The nanobody covers a patch of an ABM domain-containing protein from Ktedonobacterales where a loop and the strand that follows it lie alongside helical segments. The patch mixes nonpolar side chains with glutamines and accessible backbone groups.

Target sequence: MAIEIVIFRLQEEVTRADFLAAVDETTALLKTQTGFLSRTVSQAESGEWIDILTWESIEAAKAAAAVFQTDAAGKRFSAYLDPQLIQVFYTEAVVEASASK

Starting nanobody (VHH) sequence: QVQLQESGGGLVQPGGSLRLSCAASGRTISTDDISWFRQAPGKEREFVAVAIKAGDFTFYADSVQGRFTVSRDDAKNTVYLQMNSLKPEDTAVYYCAIKDPSGSRYGPGYWGQGTQVTVSA

Numbering is sequential along each chain and follows no antibody scheme. All structures and outcomes here come from computation, not from measurements of affinity.

In the starting design, binder CDR2 supplies most of the packing: I52 against target I86 and V88, A54 against V88 and Y90, F57 against A65, Q69 and V88, and F59 against S78, P83 and I86. Binder framework residue F47 rests on target P83 and Q84, and CDR3 residue K99 hydrogen-bonds to the target backbone at Q84 and I86. Each step introduces binder mutations into the template, the best design so far.

## Step 1: I52M and P101L

Binder I52, in CDR2, packs against target I86 and V88, while P101, in CDR3, only grazes Q87 and F89. In the presence of I52M and P101L, predicted binding appears essentially unaffected, and the template is retained. M52 keeps the partners of the isoleucine, and L101 settles against Q87. Methionine probably serves as a comparable hydrophobic filler, and the closer CDR3 contact brings no evident net gain.

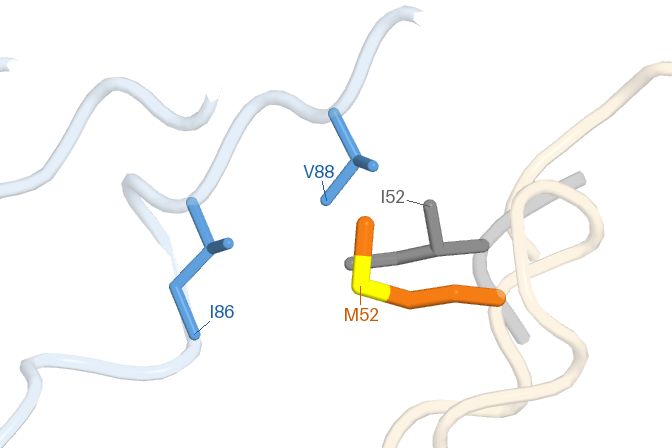
Close-up of I52M with target I86 and V88, with the old side chain in gray, the new one in orange and target residues in blue. Each close-up shows one of several predicted models, with close polar atoms joined by dashes; the description keeps to bonds found in a majority of the models.

## Step 2: V50T and F59P

In CDR2, V50 lies at the margin of target P83, and F59 covers S78, P83 and I86. Relative to the template, these mutations make the nanobody a far poorer predicted binder, and they are discarded. The variant cannot be placed reliably on the target. Proline removes the aromatic ring and may distort the CDR2 backbone, although the added polarity of T50 could also contribute.

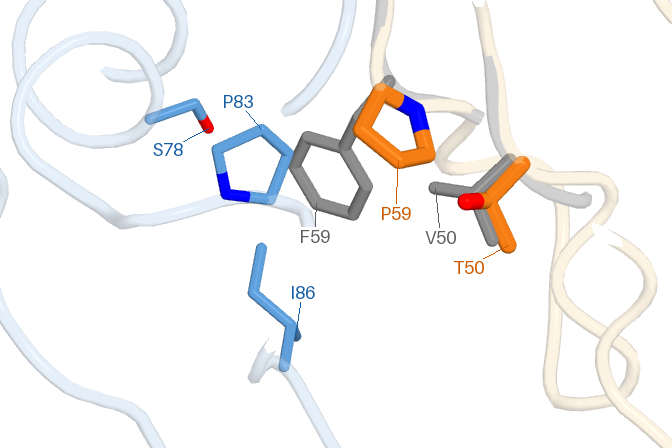
F59P and V50T, overlaid on the template pose, with target S78, P83 and I86.

## Step 3: A54P and F57S

Binder A54 sits against the target strand at V88 and Y90, and F57 bridges V88 and the helical residues A65 and Q69. Following A54P and F57S, the modelled complex is less stable, so the template stands. No dependable binding geometry emerges. Serine is probably too small to span helix and strand, and proline restricts the loop, but their effects cannot be separated.

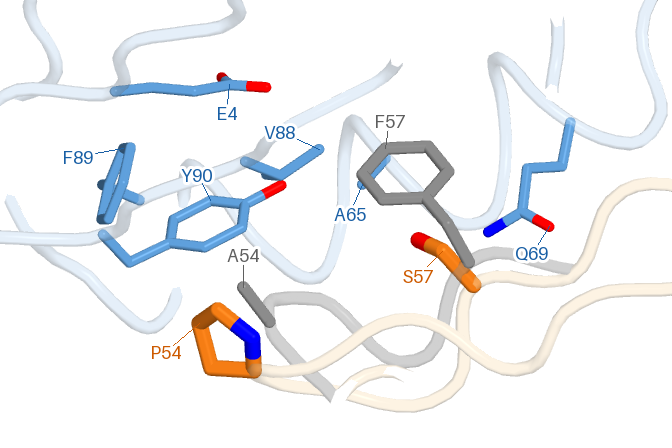
F57S and A54P, overlaid on the template pose, with target A65, Q69, V88 and Y90.

## Step 4: K53S and D56N

In CDR2, K53 has no persistent contact with the target, and D56 just reaches Q69. In the presence of K53S and D56N, predicted binding appears enhanced, and this variant becomes the template. S53 also stays clear of the target, whereas N56 forms a backbone hydrogen bond to Q69. Replacing both charges with neutral polar groups may help the loop settle against the helix, though neither mutation can be credited alone.

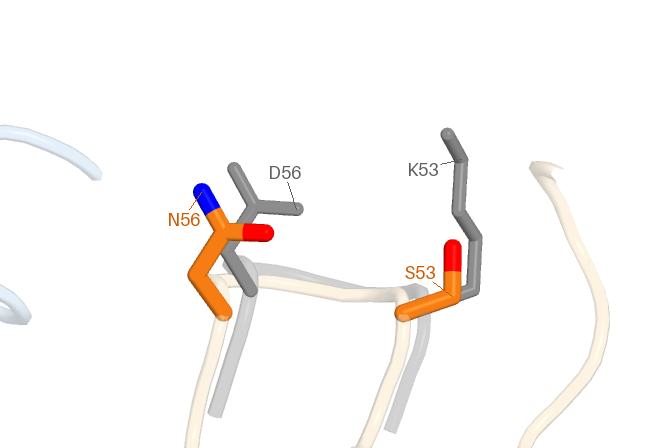
Close-up of D56N and K53S, with no target residue near enough to be drawn.

## Step 5: F57Q and K99L

Binder F57 packs on target A65, Q69 and V88; in the new template, K99 only brushes Q84, L85 and I86. Relative to the template, F57Q and K99L yield a much poorer predicted binder and are not kept. The binding mode is unresolved. Glutamine lacks the broad nonpolar face of phenylalanine, and leucine has no amine to offer backbone carbonyls, so either loss may matter.

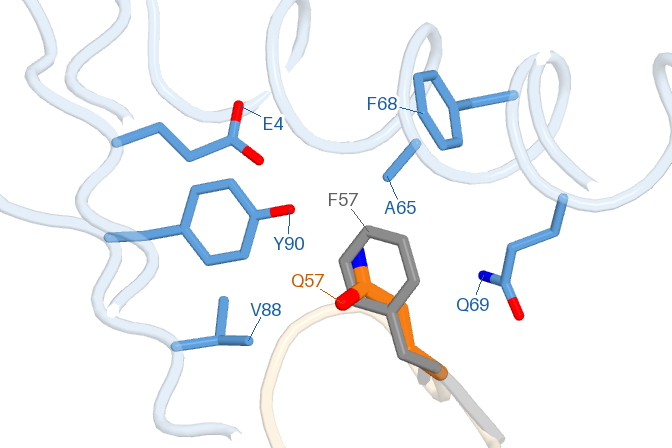
F57Q, overlaid on the template pose, with target A65, F68, Q69, V88 and Y90.

## Step 6: G55K and F57N

The backbone of binder G55, in CDR2, hydrogen-bonds to target Q69, which F57 also contacts along with A65 and V88. Following G55K and F57N, the complex is predicted to be far less stable, and the template is unchanged. The nanobody finds no well-defined position. Asparagine plausibly leaves the space between helix and strand underfilled, while lysine may disfavor a backbone conformation open to glycine.

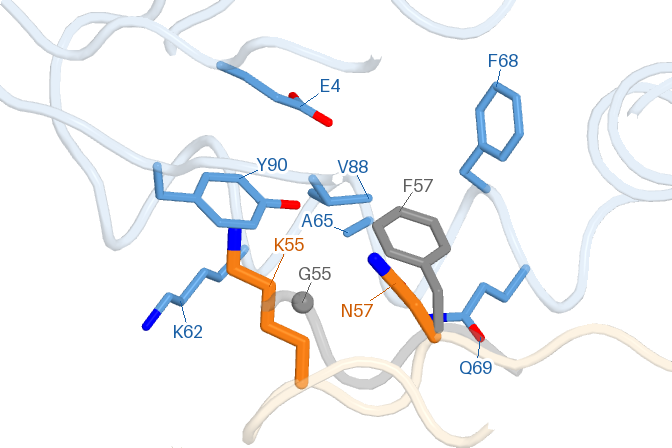
F57N and G55K, overlaid on the template pose, with target K62, A65, Q69, V88 and Y90.

## Step 7: G55R and S104D

Binder G55 makes its backbone bond to target Q69, while S104, in CDR3, has no lasting partner. In the presence of G55R and S104D, predicted binding appears greatly diminished, and both are dropped. No reliable pose is obtained. Because F57 is intact here, the result suggests that the loop accepts a side chain at 55 poorly, although the new CDR3 charge is not excluded as a cause.

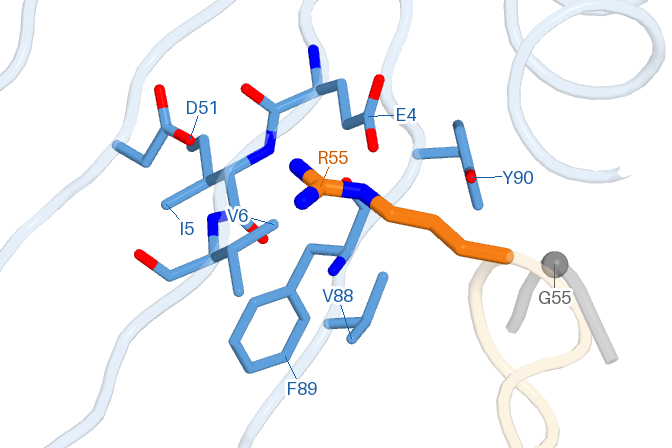
G55R, overlaid on the template pose, with nearby target residues including E4, D51, V88 and Y90.

## Step 8: A54M and T58V

The methyl group of binder A54 meets target V88 and Y90, and T58, also in CDR2, lightly touches Q69. Relative to the template, this pair produces a far weaker predicted binder and is set aside. The variant's placement is uncertain. Methionine may be too long for a site so close to the strand, and valine also removes the hydroxyl at 58.

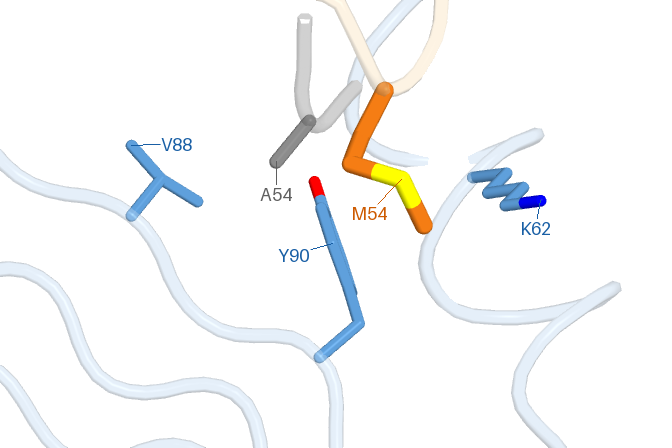
Close-up of A54M with target K62, V88 and Y90.

## Step 9: A54L and R105Q

Binder A54 packs against target V88 and Y90, whereas R105, in CDR3, makes no regular contact. Following A54L and R105Q, the modelled complex is much less stable, and the template is kept. Again there is no trustworthy pose. Since R105 lies outside the contact surface, crowding by leucine is the likelier cause, consistent with step 8.

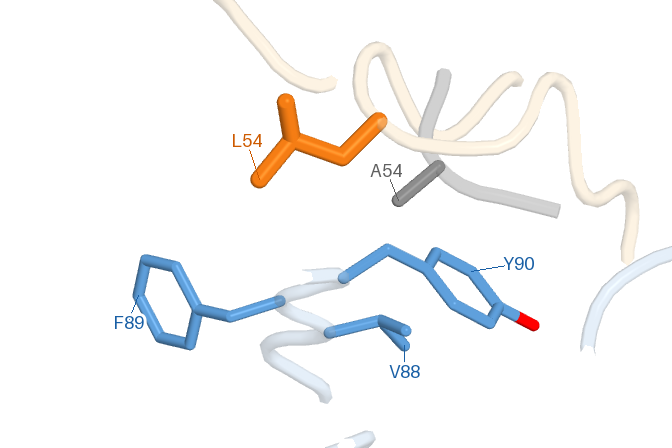
Close-up of A54L with target V88, F89 and Y90.

## Step 10: A54G and K99Y

Binder A54 rests on target V88 and Y90, and K99 skirts the loop from Q84 to I86. In the presence of A54G and K99Y, predicted binding appears sharply diminished, so neither is carried forward. No convincing interface is modelled. Glycine gives up the methyl contact and loosens the loop, which suggests that alanine is a close fit, but a bulky tyrosine at 99 could equally be responsible.

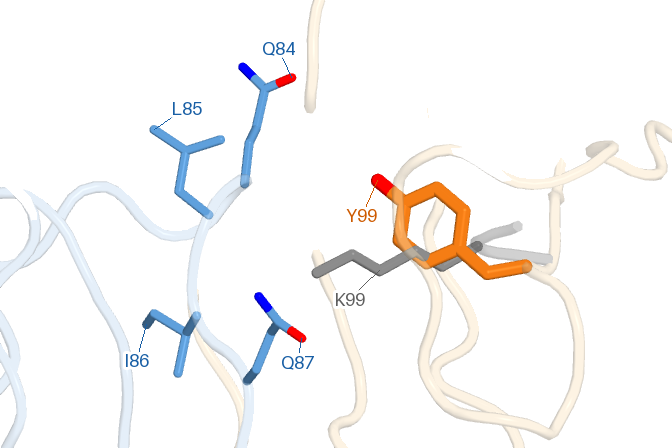
K99Y, overlaid on the template pose, with target Q84, L85, I86 and Q87.

## Step 11: N56T and S104W

Binder N56 has a backbone hydrogen bond to target Q69, and S104 is without steady contacts. Relative to the template, N56T and S104W make the nanobody a poorer predicted binder, and they are not adopted.

T56 keeps the backbone bond and adds a further hydrogen bond to Q69, while W104 packs on target I7, L85 and Q87. Binder F37 now meets Q84, and K99 bonds to the backbone of that residue. Binder G55 loses its bond to Q69, and binder D62 is no longer near the like charge of target E13. These mostly favorable-looking changes do not explain the result.

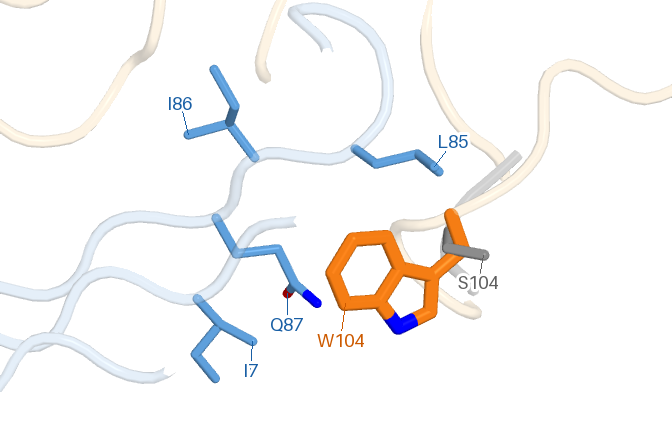
Close-up of S104W with target I7, L85, I86 and Q87.

## Step 12: A54L and G55Y

Binder A54 contacts target V88 and Y90, and adjacent G55 bonds to Q69 through its backbone. Following A54L and G55Y, the computed complex is far less stable, and the template remains. The variant has no settled orientation on the target. Large side chains at both positions probably prevent this compact part of CDR2 from approaching the surface.

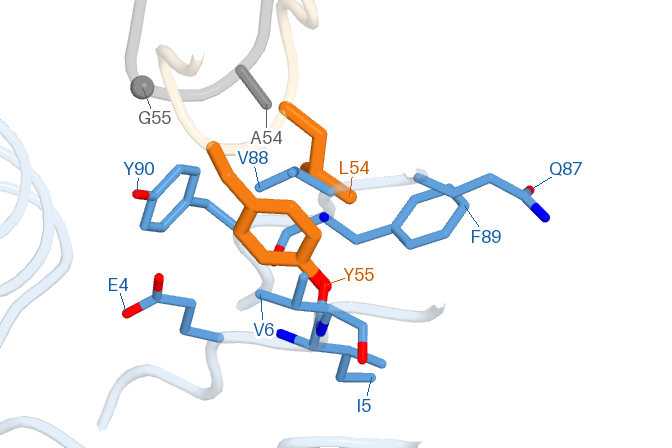
A54L and G55Y, overlaid on the template pose, with nearby target residues including E4, V88, F89 and Y90.

## Step 13: F57Y and K99M

The ring of binder F57 lies against target A65, Q69 and V88, with K99 at the fringe of Q84, L85 and I86. In the presence of F57Y and K99M, predicted binding appears strongly diminished, and the pair is rejected. No pose can be assigned with confidence. Aromatic character at 57 is preserved, so the cause may be a poorly accommodated hydroxyl, the loss of the lysine amine, or both.

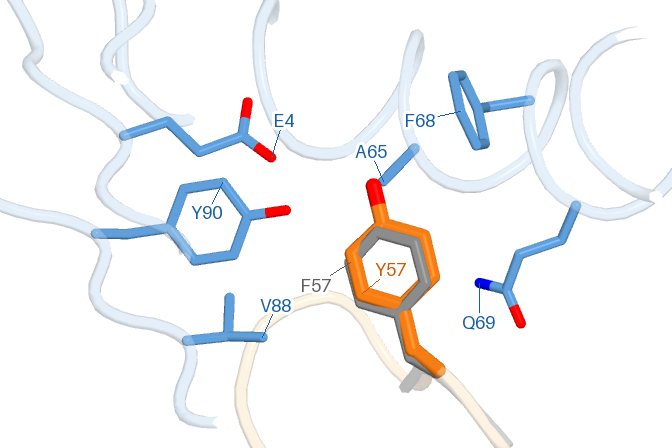
F57Y, overlaid on the template pose, with target A65, F68, Q69, V88 and Y90.

## Step 14: F57W and R105N

Binder F57 spans target A65, Q69 and V88, while R105 has no stable partner. Relative to the template, F57W and R105N make the nanobody a far better predicted binder, and the variant becomes the new template.

W57 retains the contacts of phenylalanine, extends to target F68 and hydrogen-bonds to Y90. Binder K99 regains its bond to the Q84 backbone, N56 loses its bond to Q69, and N105 remains out of contact. The indole probably fills the space between helix and strand more completely while presenting its NH to Y90. This is the most direct explanation, although F57W is not tested apart from R105N.

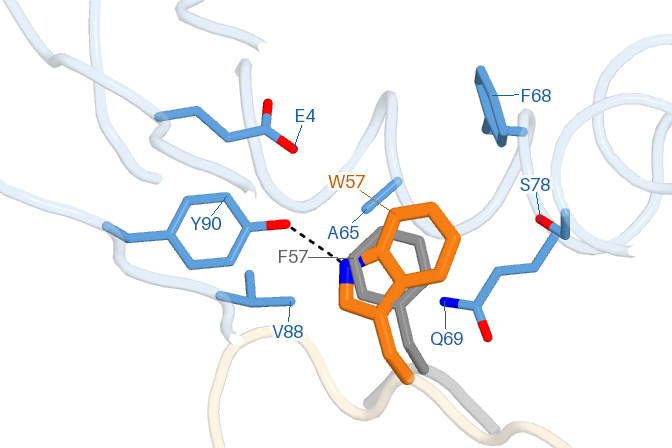
Close-up of F57W with nearby target residues including A65, F68, Q69, V88 and Y90.

## Step 15: F59T and S102T

Binder F59 packs on target S78, P83 and I86, and S102, in CDR3, grazes Q87. Following F59T and S102T, the predicted complex is much less stable, and the template is retained. T59 reaches only P83, and T102 has no steady contact; N56 recovers its backbone bond to Q69. As in step 2, the likely cost is the loss of a ring broad enough to cover both helix and loop.

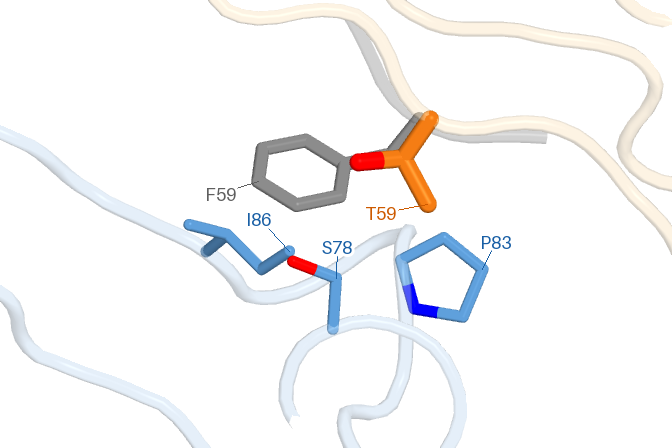
Close-up of F59T with target S78, P83 and I86.

## Step 16: A54P and G55D

Binder A54 packs on target V88 and Y90, and G55 now lightly contacts K62, Q69 and Y90. In the presence of A54P and G55D, predicted binding appears greatly diminished, and both are discarded. The pose is indeterminate even with W57 present. Introducing proline while removing glycine probably alters the loop shape, and any attraction between aspartate and target K62 does not appear to compensate.

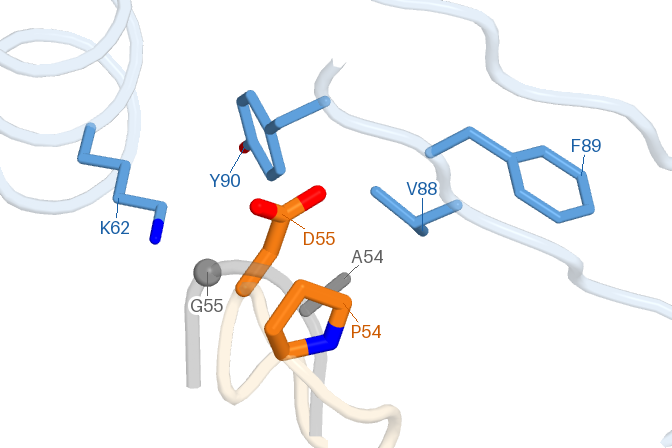
G55D and A54P, overlaid on the template pose, with target K62, V88, F89 and Y90.

## Final design and target preferences

The best design is that of step 14, carrying K53S, D56N, F57W and R105N. It is predicted to bind far better than the starting nanobody, with a confidently modelled interface.

Final sequence: QVQLQESGGGLVQPGGSLRLSCAASGRTISTDDISWFRQAPGKEREFVAVAISAGNWTFYADSVQGRFTVSRDDAKNTVYLQMNSLKPEDTAVYYCAIKDPSGSNYGPGYWGQGTQVTVSA

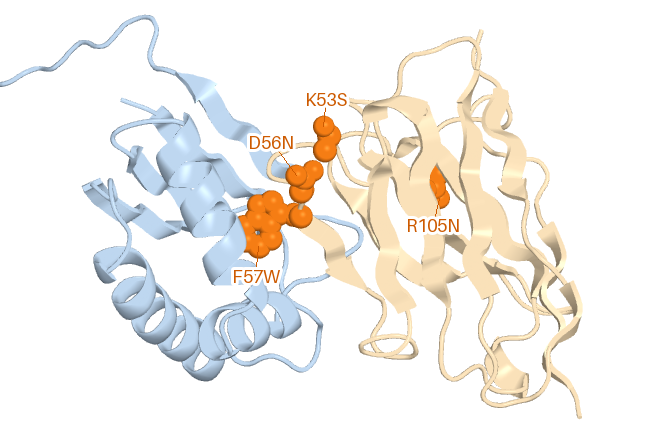
The whole final complex, with the target in pale blue, the binder in pale orange and side chains that differ from the start as orange spheres.

The predictions favor an interface carried by CDR2, with large aromatic side chains on either side of target I86 and V88. Tryptophan at binder 57 suits the site formed by A65, F68, Q69 and V88 and offers a hydrogen bond to Y90, while phenylalanine at 59 covers S78, P83 and I86. Position 52 suits a medium hydrophobic residue, either isoleucine or apparently methionine. Binder F47, never varied, supports the target loop, and K99 bonds to its backbone; every variant lacking that lysine fares much worse, though always alongside a CDR2 mutation.

The predictions also favor alanine at 54 and glycine at 55, with neutral polar residues at 53 and 56. Since all mutations are tested in pairs, these individual preferences remain inferences. The changes to avoid are added bulk or altered backbone flexibility at 54 and 55, non-aromatic replacements at 57 and 59, and removal of the amine at 99. Additional CDR3 packing brings no predicted benefit in the combinations examined.